Scientist: The target is an FHA domain-containing protein from Microbacteriaceae.

Target sequence: MSDSAPEPAPEPAPERVEIPQPSFMLTLDSGESLEVSANGLVGRMPQPAAGERFAHLVIVTDPSRSVSKTHLEFGFDGEQLWVLDRNSGNGSIIRESGKIPRRADPGRKYIVPRGTRIDMGATHLLID

Starting minibinder: QEYPTYIILANTKNGPKSARIDPYPDSYDVKYGNEPEKKFKSKKELIKFLREKGFDEYADYIQ

Modelled complex:
């Protein structure tokens, strides 16, 4: 028998409460930016796998074709953003301020703070 | 709360552009660059708009 903490009683339904969704600003190296607040994919032509659902499909133009069609996945763990390399051809390099850059293991979620840069071949995303 | 959104970040023939596309049951709400938001009643109208703005490959991707 697990000794889990008691589940709290449900709160009454709020009359008009809208809870702000956490959001991050993704900025491409060209300077174009967008606000994201739910899970998504990034790539040249991102395609969810069968049965997957994503709120955001972020399409980037990459003339060098160094960005994979489906390159990076992102989502939220509470208020924190995570990124995940979708087994891309050139990989994803995570550059956190004050840390040594690291290449993401494909399929592994990495929590990334604001100020992080993600390199995807010849293109990058800044996370704010 | 927002529903599924397509977001396009692209270098176009007219410079870097972004488009946010929010599909709803009765419309596709599109914010293109600094232009006022547009509402399209059908996917056909959305695709025509995307092709006019130079997003041909992405228009093909959507349908």
């Amino acid at each position: 028998m697990s000794d889990s903490a008691p589940e709290p009683a449900p709160e009454p339904a709020p009359e008009r409460v809208e809870i702000p969704q956490p959001s991050f600003m993704l900025t491409l190296d060209s300077g174009e930016s967008l606000e994201v607040s739910a899970n998504g994919l990034v790539g040249r032509m991102p395609q969810p796998a069968a049965g997957e659902r994503f709120a955001h499909l972020v399409i980037v133009t990459d003339p060098s074709r160094s960005v994979s069609k489906t390159h990076l996945e992102f989502g939220f763990d509470g208020e924190q953003l995570w990124v995940l390399d979708r087994n891309s051809g050139n990989g994803s390099i995570i550059r956190e301020s004050g840390k040594i850059p690291r290449r993401a293991d494909p399929g592994r979620k990495y929590i990334v703070p604001r100020g992080t840069r993600i390199d995807m071949g010849a293109t990058h995303l800044l996370i704010d | 709360q927002e529903y599924p959104t397509y977001i396009i970040l692209a270098n176009t023939k007219n410079g870097p552009k972004s488009a946010r596309i929010d599909p709803y049951p009765d419309s596709y709400d599109v914010k293109y660059g600094n232009e006022p938001e547009k509402k399209f009643k059908s996917k056909k109208e959305l695709i025509k708009f995307l092709r006019e703005k130079g997003f041909d490959e992405y228009a093909d991707y959507i349908q």

Colleague: Every structure and binding outcome here is a computational prediction, not a measurement.

Scientist: Binder T5, in the first strand, makes backbone hydrogen bonds with target A55 and L57. What does T5Y do?

Colleague: It is predicted to weaken binding, and the binder cannot be placed reliably. Threonine's branched side chain favors strands, so losing it may unsettle that pairing.

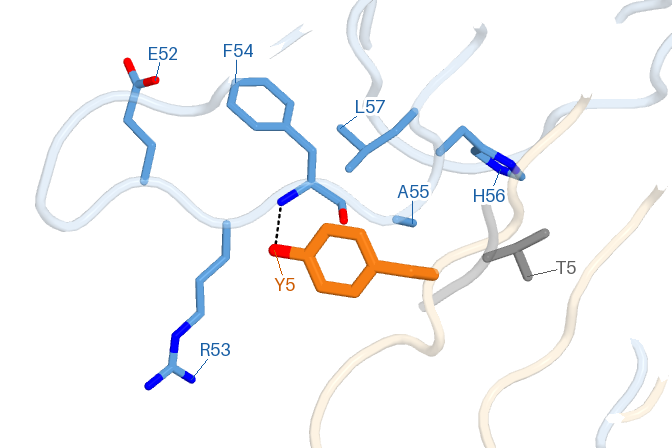
T5Y beside target A55 and L57, with the old side chain gray, the new one orange and target residues blue. In every panel, a dashed line is a polar contact in that particular model; some don't hold up in repeat predictions, and the text doesn't count them.

Scientist: And Y61T? That binder tyrosine rests against target M45 and P46 and hydrogen-bonds to P46's backbone.

Colleague: It ranks about the same and is not kept. The binder shifts, and threonine retains only M45, suggesting the P46 contacts are dispensable here.

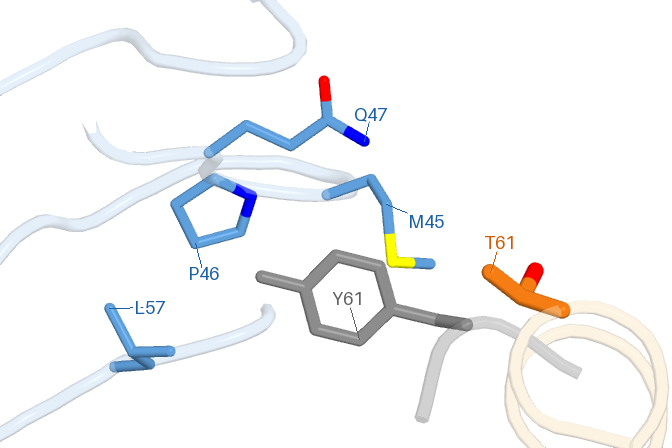
Y61T with target M45 and P46.

Scientist: What about I8F/L9K/N11G/P16I? Binder L9 lies against target L28, E32 and L34 and pairs backbones with I59 and T61. I8 grazes target I59, N11 grazes S30 and T61, and P16 meets E32.

Colleague: Together they are expected to hurt, and the binding mode becomes uncertain. Lysine among leucines is a plausible culprit, but this design cannot isolate it.

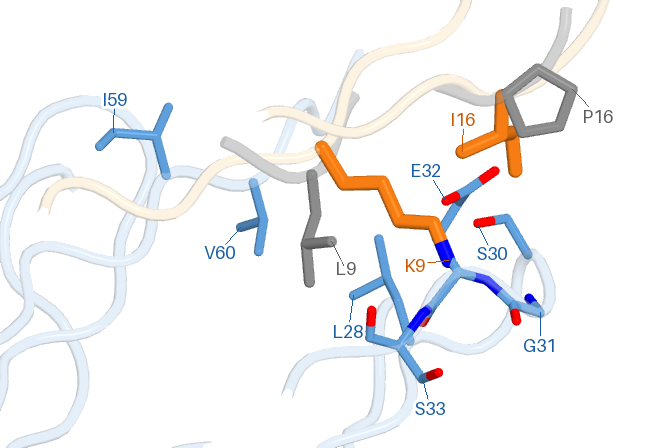
L9K and P16I laid onto the earlier pose, near target L28 and E32.

Scientist: Binder Y58 sits in a loop against target I59. How does Y58L fare?

Colleague: Predicted binding is essentially unchanged, so tyrosine stays. Leucine only brushes I59, suggesting the ring is replaceable.

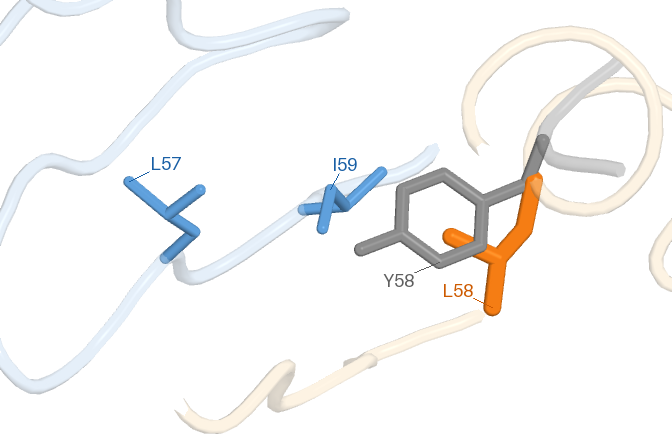
Y58L with target L57 and I59.

Scientist: Take T5W/Y6W/P16H/S18H. Binder T5 pairs with the target's strand, Y6 touches target L57, and P16 and S18 meet E32, the serine through a hydrogen bond.

Colleague: That ranks worse, with no dependable placement. The larger rings may crowd the paired strands, though no single edit can be blamed.

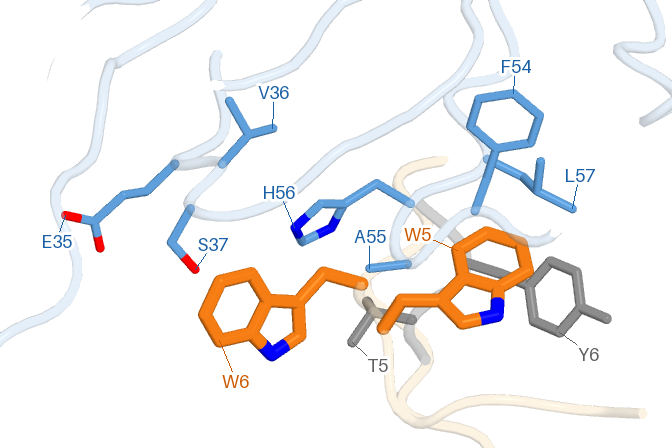
T5W and Y6W laid onto the earlier pose, near target A55, H56 and L57.

Scientist: And T5S/Y6E/I8R/Y58H? Binder T5 and Y6 run along target L57, while Y58 and, faintly, I8 touch I59.

Colleague: These are predicted to weaken binding greatly, leaving the arrangement unresolved. Polar and charged groups probably suit this hydrophobic stretch poorly, though their effects are inseparable.

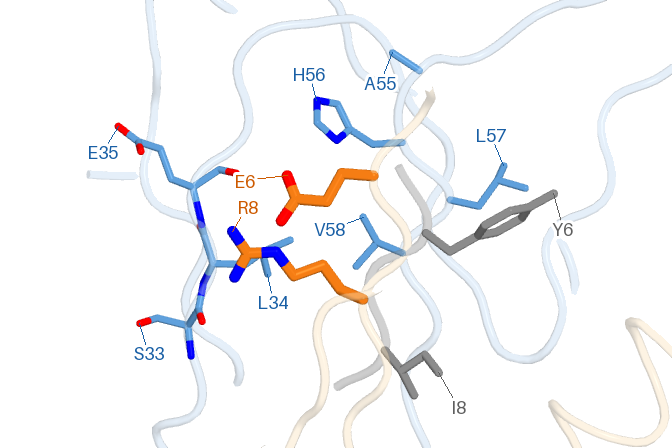
I8R and Y6E laid onto the earlier pose, near target H56, L57 and V58.

Scientist: What happens with L9R alone, replacing the binder leucine that meets target L28, E32 and L34?

Colleague: It ranks far worse, and no trustworthy complex emerges. Although target E32 offers an opposite charge, burying arginine among leucines is probably too costly.

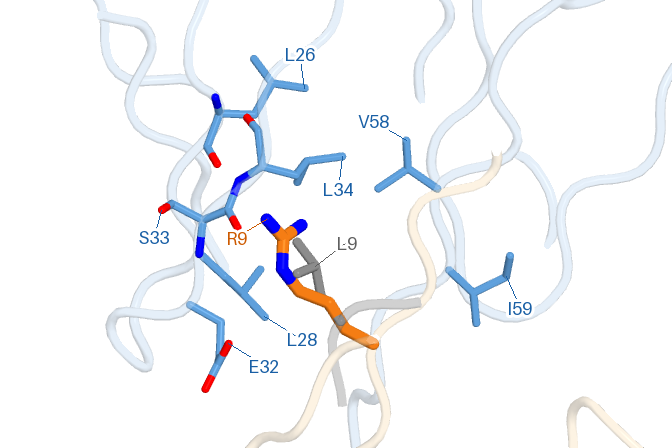
L9R laid onto the earlier pose, near target L28, E32 and L34.

Scientist: And L9N, putting an uncharged residue against that patch?

Colleague: It is expected to hurt, again without a reliable placement. Asparagine is near leucine's size but polar, so the patch seems to want a hydrophobic partner.

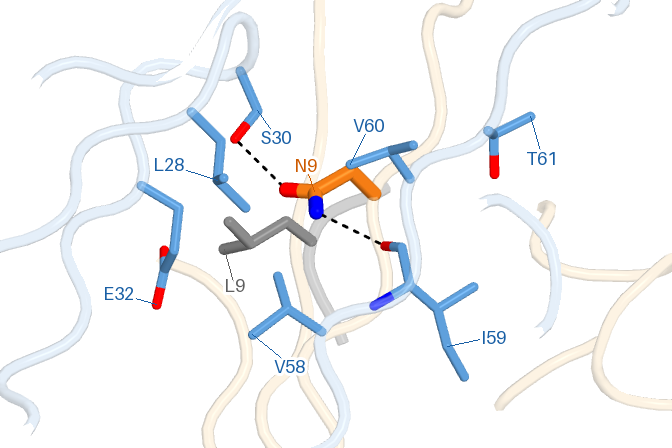
L9N with target L28, E32, V58 and V60.

Scientist: How about Y58V, replacing the binder tyrosine against target I59?

Colleague: This is predicted to strengthen binding and becomes the running best. Valine touches I59 just as tyrosine does, so the contacts don't explain the gain.

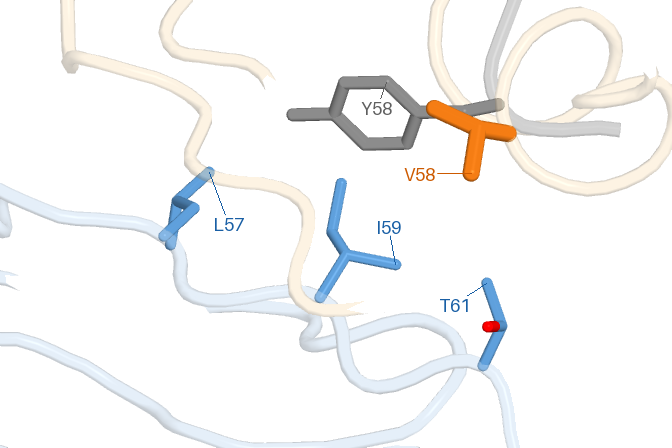
Y58V with target L57, I59 and T61.

Scientist: On that background, what does I8T do? Binder I8 only skims target I59.

Colleague: It ranks worse. Threonine skims target I59 and T61, while binder I7 and L9 lose target V58, and binder P16 loses E32. Isoleucine may help seat its neighbors.

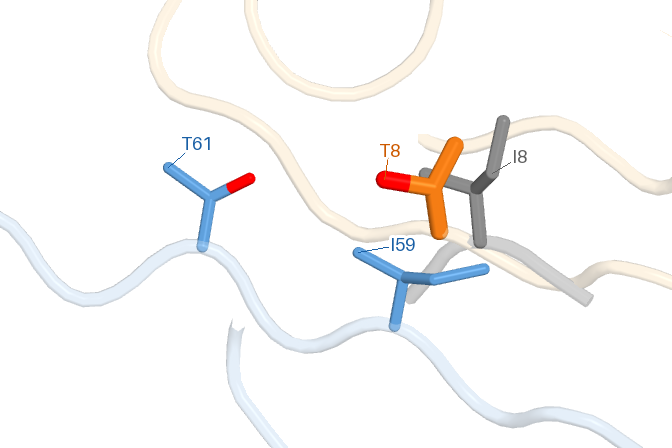
I8T with target I59 and T61.

Scientist: Consider P4Y/Y6F/S18T/A19L. Binder P4 and Y6 touch target L57, S18 hydrogen-bonds to E32, and A19 has no lasting target contact.

Colleague: The set is expected to hurt. Binder Y4 adds target P48 and F54, F6 keeps L57, and T18 holds E32 and adds L34. But the binder shifts, its A10 losing target T61 and its V58 losing I59. The new contacts may come at the expense of overall fit.

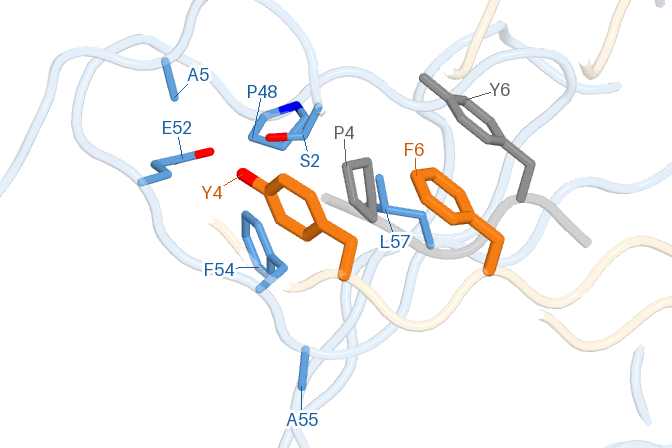
P4Y and Y6F with target P48, F54 and L57.

Scientist: What about I8Y, a ring where the binder lightly touches target I59?

Colleague: It ranks far worse than the running best. Tyrosine reaches target L34, H56 and V58, hydrogen-bonds to H56 and E35's backbone, and pairs with L57 and I59. Binder I7 loses L34, H56 and its L57 pairing. The strand seems to slip out of register, with Y8 taking I7's place.

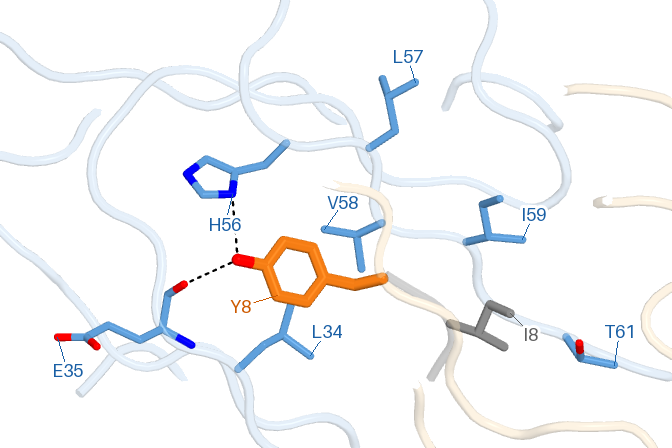
I8Y with target L34, E35, H56 and V58.

Scientist: And I8M, a flexible hydrophobic chain at that light I59 contact?

Colleague: Methionine is predicted to weaken binding, and merely brushes target L34 and I59. Given threonine and tyrosine too, this position may need both hydrophobicity and isoleucine's strand-favoring branch near the backbone.

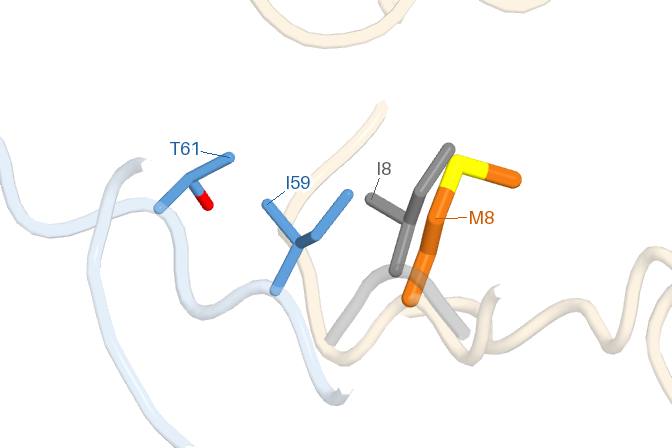
I8M with target I59 and T61.

Scientist: Binder N11 sits just within reach of target S30 and T61. Does N11K matter?

Colleague: It ranks about level and is not adopted. Lysine makes the same faint contacts, probably leaving its charge in water.

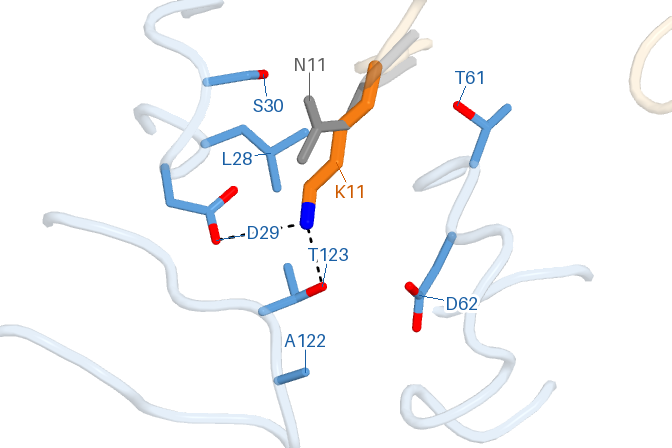
N11K with target S30 and T61.

Scientist: What of Y6I/S42T/D56E/V58Y? Binder Y6 touches target L57 and binder V58 touches I59, while loop residues S42 and D56 make no consistent target contact.

Colleague: The combination is expected to help and becomes the running best. Binder I6 keeps L57, and the restored Y58 spans target M45 and I59. Binder Y61 gains L57 and a hydrogen bond to M45's backbone, while I7 loses H56. T42 and E56 still lack stable contacts. Isoleucine may firm up the strand, but no edit can take individual credit.

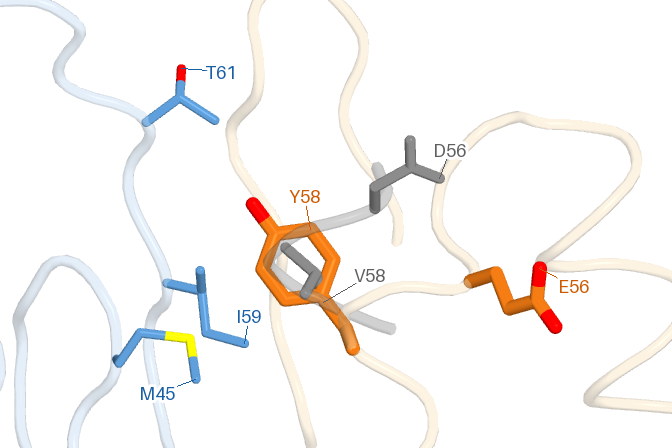
V58Y and D56E with target M45, I59 and T61.

Scientist: Binder N11 now hydrogen-bonds through its backbone to target T61. What does N11K do here?

Colleague: Predicted binding holds steady, so asparagine remains. Lysine leans on target S30 and keeps that bond, which needs no particular side chain.

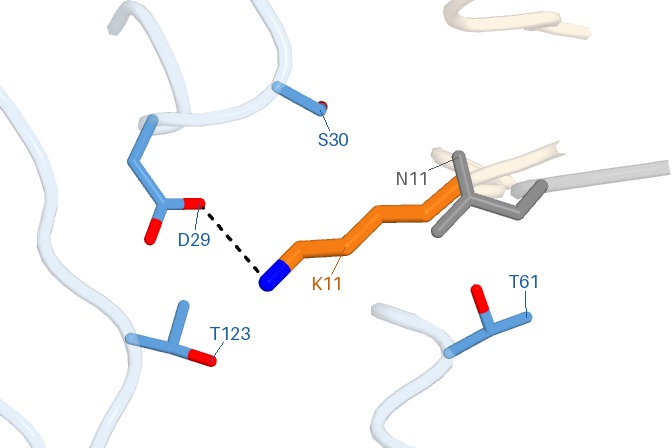
N11K with target D29, S30 and T61.

Scientist: And A19I? That alanine, in the binder's second strand, has no persistent target contact.

Colleague: It ranks better and is kept. Isoleucine makes no lasting contact either, so the interface doesn't explain it. It may stabilize the binder's own sheet.

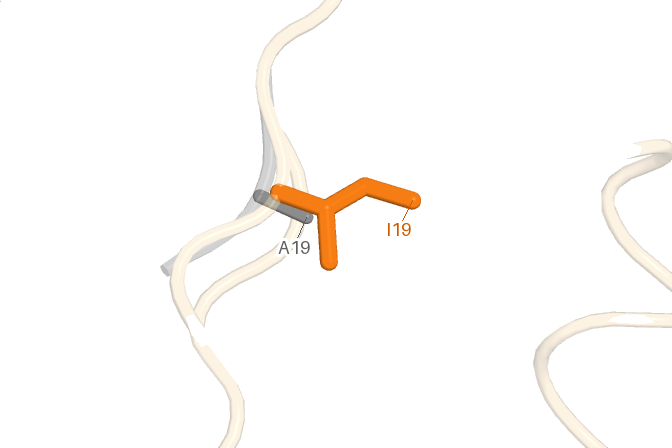
A19I, with no target residue close enough to be drawn.

Scientist: Which design is best overall?

Colleague: That one, carrying Y6I/A19I/S42T/D56E relative to the start. It ranks far better than the starting design, with a confidently predicted interface.

Final sequence: QEYPTIIILANTKNGPKSIRIDPYPDSYDVKYGNEPEKKFKTKKELIKFLREKGFEEYADYIQ

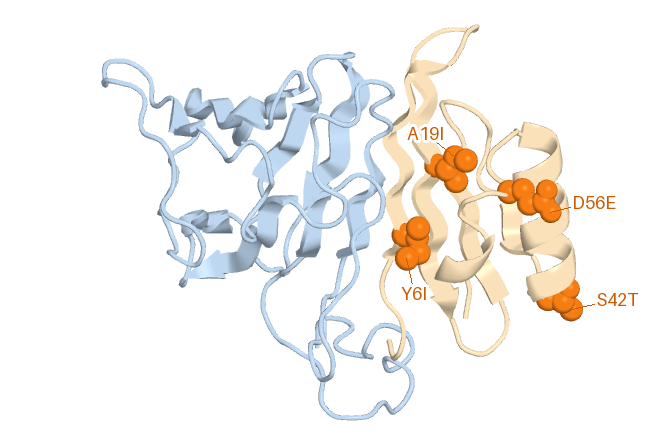
The whole final complex, with the target pale blue, the binder pale orange and side chains differing from the start as orange spheres.

Scientist: So what does this target want from a binder?

Colleague: The predictions favor a strand that extends the target's sheet, with binder T5, I7 and L9 pairing backbones with target A55, L57, I59 and T61. Binder I7 and L9 supply hydrophobic side chains, I7 against target L34 and V58, and L9 against those plus L28 and V60. Isoleucine is preferred at binder position 8, and fits at 6, against target L57, and at 19.

Beside the strand, binder P16 and K17's backbone meet target E32. Binder Y58 and Y61 cover target M45 and I59, though both positions tolerate smaller residues in earlier designs. Position 11 accepts asparagine or lysine.

The predictions argue against polar or charged residues at binder position 9, large rings at 5 or 8, and extra contacts gained by pulling the strand out of register.